# HPr domain-containing protein: minibinder design notes

The target is a bacterial HPr domain-containing protein.

Target sequence: MKPLEKELTVNNPNGVHGRVASHLARIAGTYDATVHIVYEKTAIDCTAILDVLSMGLVYGTRLKIRIGGRERKKAMAEVEKLFFRRDDP

Starting binder sequence: MTIEERIEILYDRLKDILQEYFNFDDDDIREFIYDMLKKVLSSSDDDDDEISPSDVEKAIEKLVRAFNNVPGGPVNSSIIEEIREALLEVLD

Backbone model:
Amino acid sequence: MKPLEKELTVNNPNGVHGRVASHLARIAGTYDATVHIVYEKTAIDCTAILDVLSMGLVYGTRLKIRIGGRERKKAMAEVEKLFFRRDDP
Amino acid sequence: MTIEERIEILYDRLKDILQEYFNFDDDDIREFIYDMLKKVLSSSDDDDDEISPSDVEKAIEKLVRAFNNVPGGPVNSSIIEEIREALLEVLD
């Protein structure tokens, strides 16, 4: 089963901070799916909140989301919604 | 000490710091604390609760990087030391 990949941009003016990172981790844990952020040749599992926060994903950052697993399409739709937000979730 | 007891001690000590600097809401703080604890408690095949000093330092290094990425510039070193002290308290 081939993973989905999509390039997204961080639209939150405060970047991927705690509330965003926590919501992303919940998406990654809700679906039968494995969610990774790929940025600057580093891939981080989105369930690891501290690792996500340590990446420094500021407003305007372009990154890749890689999602594998049975529910990868549902998970990708939720991740896209999260990254399109300009406000905190 | 159980994982749940460690989470509550850290919550009581760190809640305000985590909310202020990372904008966590109240529901997310315990999840973040659990994520931090996983990095320092999962080390031995013989005992899942065994603590490794090198895993503590690795978690602290990631935490320092996360704080240095907070908008508004570098974080006061006393805040980092308070978090280190709190982690060491629950890992002893």

Everything below is computed, not measured: the structures are models, and each outcome comes from a structure prediction model's judgement of the interface, not from a binding experiment.

## Binder helix 2 against the target's A48–L50 stretch

The first candidate carried the edit D35E. It was evaluated for its effect on binding to the target, and the predicted call is strongly unfavorable, so the starting design remained the incumbent, the best design so far. D35 sits on the binder's helix 2. In the incumbent it lay against the target's A48 and I49, and its side chain hydrogen-bonded to the backbone of I49 and L50. With E35 the model gave no trustworthy placement, so no new contacts can be read. Glutamate keeps the negative charge but is longer, and the likely inference is that this spot has little room for the extra length.

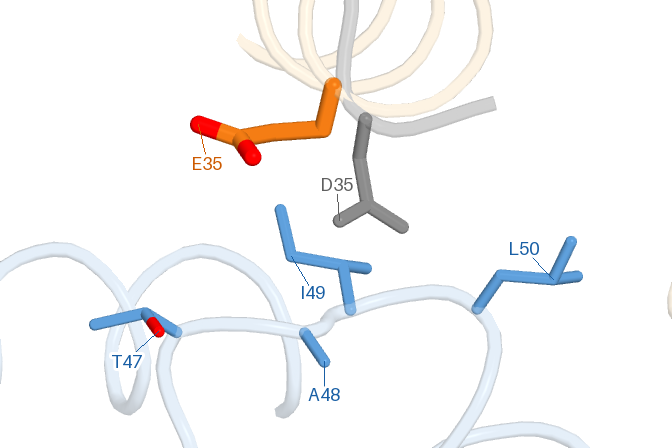
Close-up of D35E, with the old side chain in gray, the new one in orange and the target's T47, A48, I49 and L50 in blue. Here and below, any dashes link polar atoms that lie close in one sampled model; a bond that most other predictions lack is treated as absent in the text.

## The binder's helix 3 and the loop after it

Outcome of V70L: predicted to leave the complex with the target essentially unchanged. The incumbent stayed as it was. V70 lies in the loop that follows helix 3, and neither the original valine nor the new leucine held any lasting contact with the target. Swapping one hydrophobic side chain for a slightly larger one, away from the interface, would be expected to matter little.

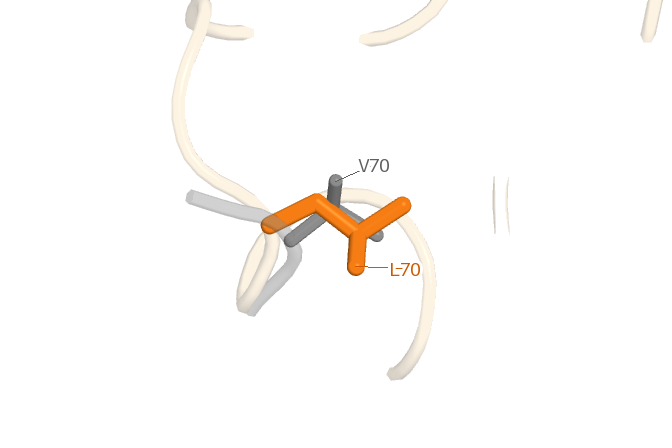
Close-up of V70L, where no target residue is near enough to be drawn.

The next candidate carried K62L. It is binding to the target that is assessed here, and the variant is predicted to bind about as strongly as the incumbent, which was kept. K62, on helix 3, had rested on the target's L50 and D51 and formed a salt bridge with D51. L62 kept the contact with L50 but, having no charge, gave up the salt bridge. One possible reason for the even result is that leucine suits the hydrophobic L50 well enough to offset that loss. The binder's K39 also paired with D51 in the incumbent.

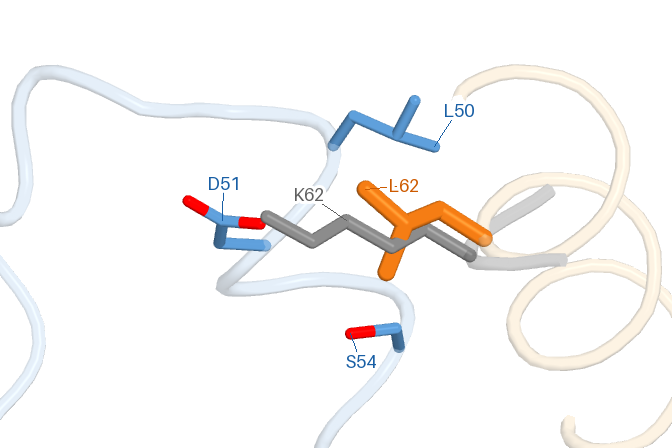
Close-up of K62L beside the target's L50, D51 and S54.

## The binder loop and the target's G18–R26 region

With F24E in place, the binder is predicted to bind the target far worse, and the incumbent was retained. F24 sits in the loop between the binder's helices 1 and 2. Its aromatic ring had been in contact with the target's G18, S22, I49 and L53, a largely nonpolar set of neighbors. The model could not place E24 with any confidence. The natural inference is that a charged side chain is a poor replacement for a large hydrophobic one among residues such as I49 and L53.

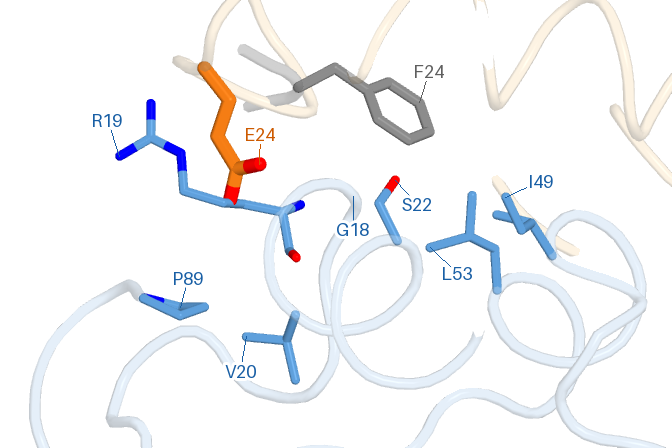
Close-up of F24E, the variant laid onto the earlier design's pose, with the target's G18, R19, V20, S22, I49, L53 and P89.

D28T was evaluated for its effect on binding to the target, and the predicted call is neutral. The incumbent did not change. D28, on helix 2, had touched the target's S22 and made a salt bridge with R26. T28 still touched S22 and replaced the salt bridge with a hydrogen bond to R26. Around it, the binder's D25 picked up a salt bridge with R26, while E31 lost its own. The backbone hydrogen bond between the binder's F22 and the target's G18 disappeared, as did N23's contact with H17. A plausible reading is that a small polar side chain can stand in for aspartate here, with D25 supplying a negative charge for R26.

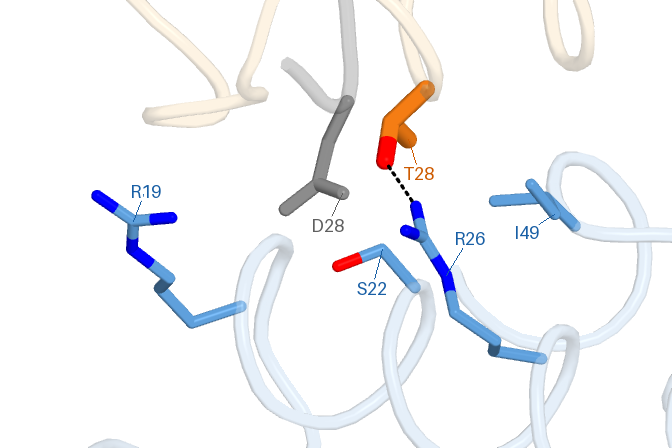
Close-up of D28T with the target's R19, S22, R26 and I49.

## Around the target's L50 and D51

Outcome of K39E: predicted to destabilize the complex with the target severely. The incumbent was kept. K39, on helix 2, had rested on the target's L50 and formed a salt bridge with D51. E39 still touched L50, reached A48 as well, and hydrogen-bonded through its side chain to the backbone of I49 and L50. Those gains came with a negative charge placed close to the negative D51, and that repulsion is the likeliest cause. There were changes further away too: the binder's D25 and D28 formed salt bridges with the target's R19, F22 touched G18 but lost its backbone hydrogen bond there, N23 let go of H17, and F24 let go of I49.

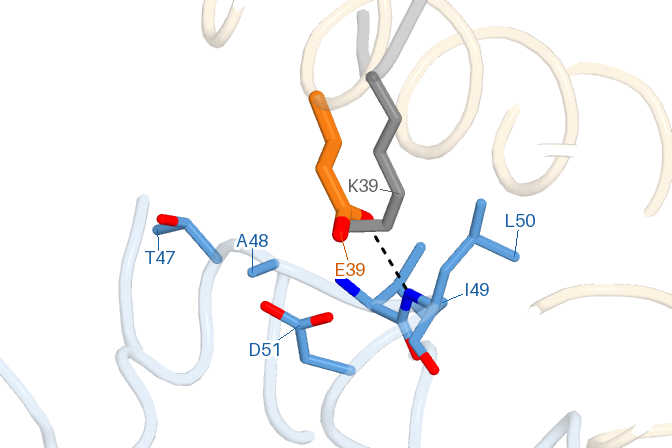
Close-up of K39E, the old binder laid onto the new pose, with the target's T47, A48, I49, L50 and D51.

The next candidate combined two helix 3 edits, A59V and K62L. Binding to the target is what is assessed, and this variant is predicted to bind more strongly than the incumbent. It became the new incumbent, so both edits carry forward. V59 made only marginal contact with the target's L50, just as A59 had. L62 behaved as it did when tried alone, keeping L50 and losing the salt bridge with D51. Since K62L by itself came out level, the gain depends on A59V, either alone or in combination with L62; A59V was not tried separately. The listed contacts don't explain the improvement.

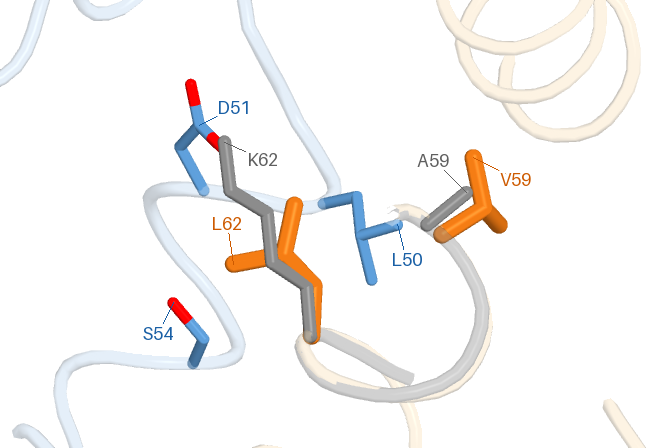
Close-up of A59V and K62L with the target's L50, D51 and S54.

With D35Y in place, the binder is predicted to bind the target far worse, and the incumbent stayed. This was the helix 2 position tried earlier with glutamate. D35 still touched the target's A48 and I49 and hydrogen-bonded to the backbone of I49 and L50. The model found no dependable placement for Y35. Tyrosine is much bulkier than aspartate and carries no negative charge. Taken with the glutamate result, the inference is that size matters at this position, since keeping the charge was not enough.

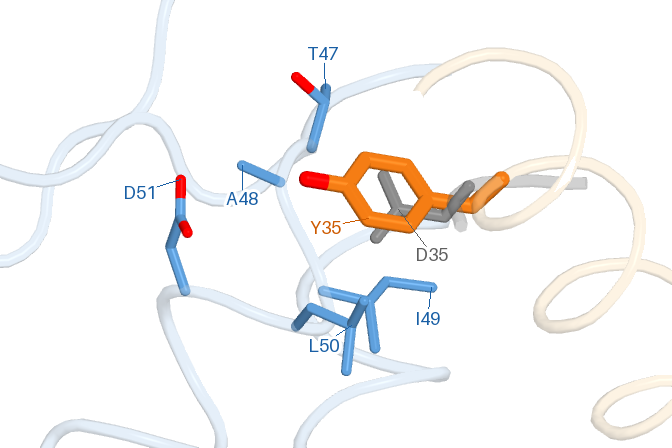
Close-up of D35Y with the target's T47, A48, I49, L50 and D51.

## The binder's F24 and D25 beside the target's helices

F24L was evaluated for its effect on binding to the target, and the predicted call is unfavorable, though less severely so than for F24E. The incumbent was kept. In it, F24 touched the target's G18, I49 and L53; L24 held on to G18 alone. Nearby, the binder's D28 gained a hydrogen bond to S22, but N23 lost both its contact with H17 and its hydrogen bond to D88, and D35 no longer touched I49. Leucine is hydrophobic but smaller than phenylalanine and not aromatic, which probably leaves I49 and L53 poorly covered.

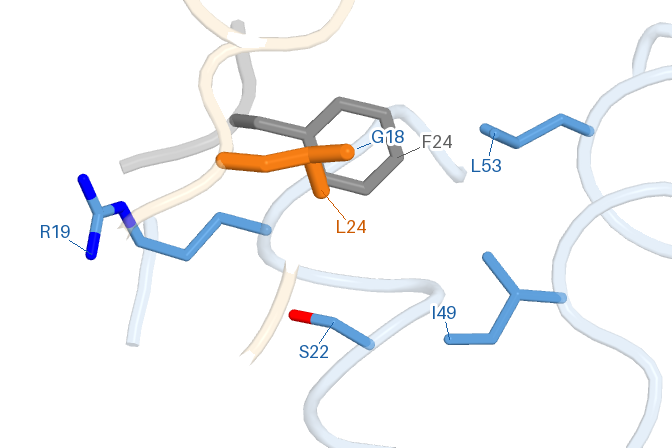
Close-up of F24L with the target's G18, R19, S22, I49 and L53.

The next candidate paired F24S with L63V. Outcome of the pair: predicted to destabilize the complex with the target severely, leaving the incumbent in place. F24 had its usual contacts with the target's G18, I49 and L53, while L63, on helix 3, rested on L50. Neither S24 nor V63 could be placed reliably. Serine is small and polar, so the loss of the phenylalanine is a reasonable suspect, but the two edits came together and their shares can't be separated.

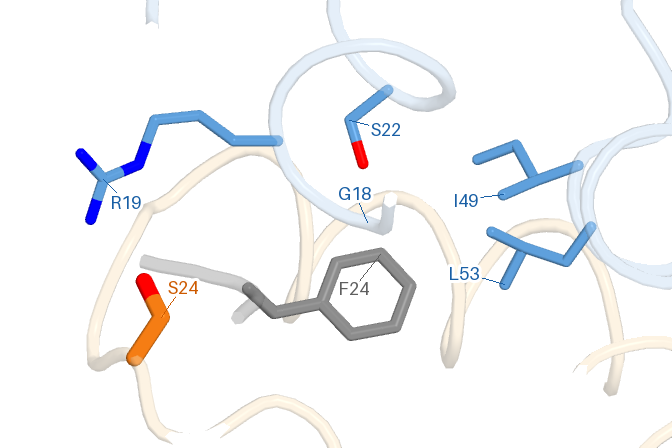
Close-up of F24S, the variant laid onto the earlier design's pose, with the target's G18, R19, S22, I49 and L53.

Another pair followed, F24I with E31L. Assessed for binding to the target, the variant is predicted to bind less strongly than the incumbent, which was retained. I24, like L24, kept only G18 and lost I49 and L53. On helix 2, E31 had touched I49 and made a salt bridge with the target's R26; L31 kept I49, added A25 and lost the salt bridge. The binder's N23 gained a hydrogen bond to H17 and a backbone one with R19 but dropped D88. D28 gained a hydrogen bond to S22, F22 lost L53, and D35 lost I49. The smaller side chain at 24 and the missing charge at 31 may both have contributed, and this candidate can't say how much each did.

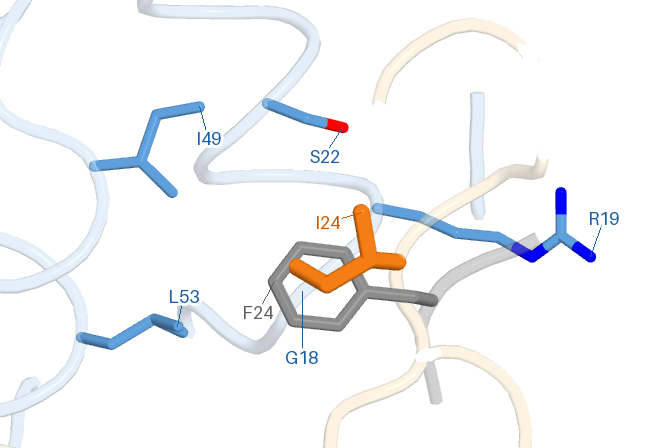
Close-up of F24I with the target's G18, R19, S22, I49 and L53.

With D25A in place, the binder is predicted to bind the target better. This candidate became the new incumbent, adding D25A to A59V and K62L. D25 sits in the same loop as F24, where it had touched the target's R19 and formed a salt bridge with it. A25 still touched R19 but could not keep the salt bridge. Meanwhile, the binder's N23 gained a backbone hydrogen bond with R19, and P71 came into contact with N14. Losing a salt bridge would not normally be expected to help, so at most these new contacts hint at compensation; they don't settle the reason.

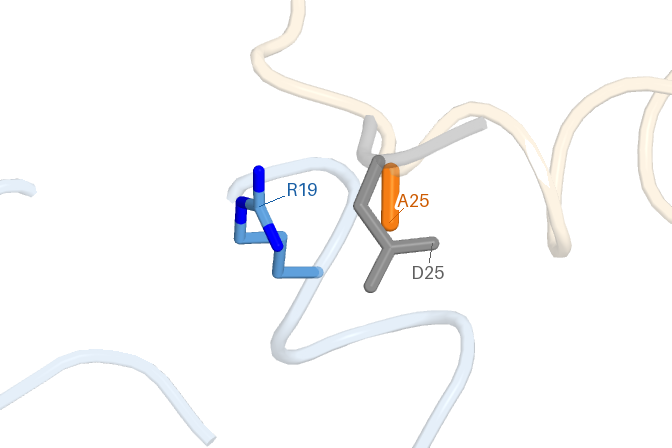
Close-up of D25A with the target's R19.

## The binder's helix 3 over the target's L53

A66E was evaluated for its effect on binding to the target, and the predicted call is strongly unfavorable. The incumbent stayed. A66, on helix 3, had rested its small side chain against the target's L53. No confident placement emerged for E66. Glutamate is both much larger than alanine and charged, and either property could plausibly be a problem against a hydrophobic leucine.

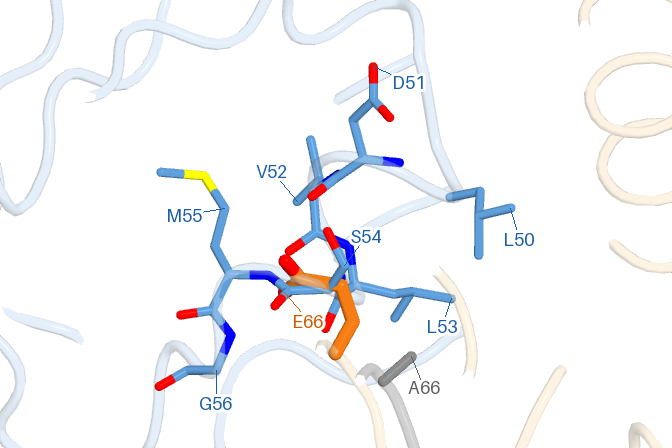
Close-up of A66E, the variant laid onto the earlier design's pose, with the target's L50, D51, V52, L53, S54, M55 and G56.

## The binder's F22 and N23 near the target's G18

Outcome of F22Q: predicted to destabilize the complex with the target severely. The incumbent was kept. F22 is at the end of helix 1, and its listed contact in the incumbent was a hydrogen bond between its own backbone and that of the target's G18. The model gave no reliable placement for Q22. Because that bond does not involve the side chain, the result suggests the side chain matters in its own right, with polar glutamine a poor substitute for a hydrophobic residue.

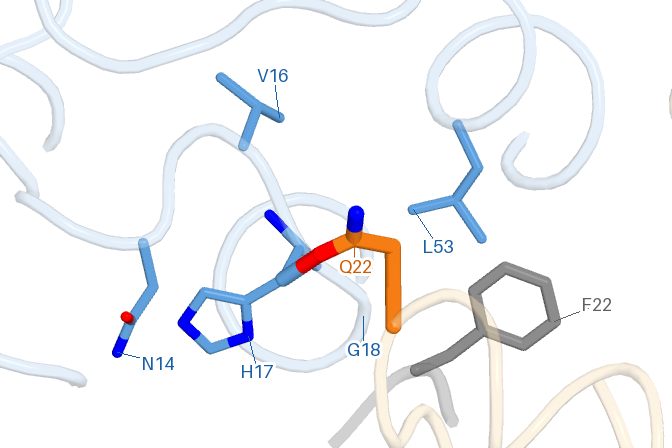
Close-up of F22Q with the target's N14, V16, H17, G18 and L53.

Next came N23S. The variant is predicted to bind the target about as strongly as the incumbent, which did not change. N23, in the loop after helix 1, had touched the target's H17 and R19, shared a backbone hydrogen bond with R19, and hydrogen-bonded to D88. S23 kept only the contact with H17. That so much could go at so little predicted cost suggests these polar contacts add little to the overall result.

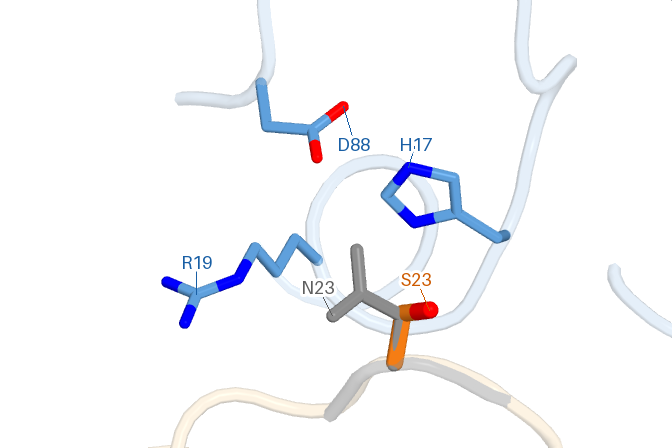
Close-up of N23S with the target's H17, R19 and D88.

With F22L in place, the binder is predicted to bind the target better, and this candidate became the new incumbent. L22 kept the backbone hydrogen bond with the target's G18. Elsewhere, the side chain of the binder's N69 gained a hydrogen bond to the backbone of L53, while P71 lost its contact with N14. Leucine stays hydrophobic where glutamine did not, which fits both results at this position, though why it should surpass phenylalanine is not clear from the contacts.

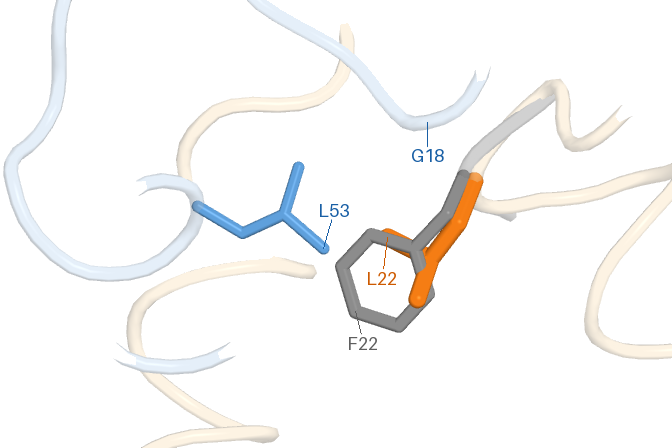
Close-up of F22L with the target's G18 and L53.

## The final design

The last incumbent is the overall best. It carries F22L, D25A, A59V and K62L, and is predicted to bind far better than the starting design.

Final binder sequence: MTIEERIEILYDRLKDILQEYLNFADDDIREFIYDMLKKVLSSSDDDDDEISPSDVEKVIELLVRAFNNVPGGPVNSSIIEEIREALLEVLD

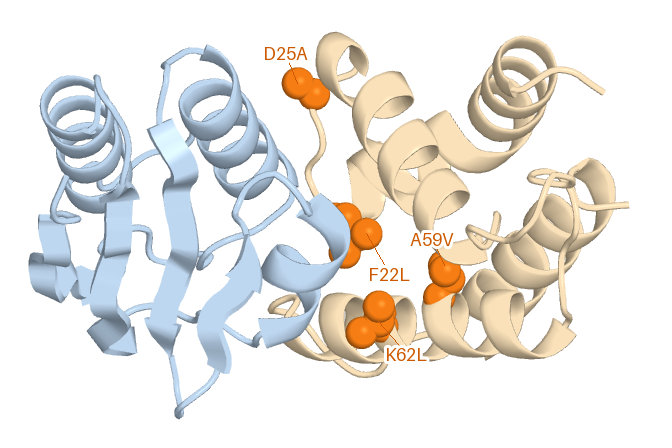
The whole final complex, with the target in pale blue, the binder in pale orange and the side chains that differ from the start shown as orange spheres.

## What this target wants from a binder

The predictions favor a hydrophobic core facing the target's I49, L50 and L53. Binder position 24 carries much of it and wants phenylalanine: glutamate and leucine each did worse alone, and serine and isoleucine did worse in pairs that leave their own shares uncertain. F32 also touches all three target residues in the final model, but was never varied. Position 22 favors a hydrophobic side chain, leucine over phenylalanine, and glutamine is best avoided.

At position 35, aspartate is favored for its hydrogen bonds to the backbone of I49 and L50; neither a longer acid nor a bulky aromatic was tolerated. Position 39 wants a positive charge to pair with the target's D51, not a negative one. Position 66 favors a small side chain against L53, and a large charged one is to be avoided.

Other positions look more forgiving. Leucine at 62 was neutral alone and part of a gain alongside valine at 59. Alanine at 25 was favored over aspartate, so a salt bridge to R19 does not appear necessary. Threonine at 28, serine at 23 and leucine at 70 made little predicted difference. The effects of changing E31 or L63 remain open, since each was altered only together with F24.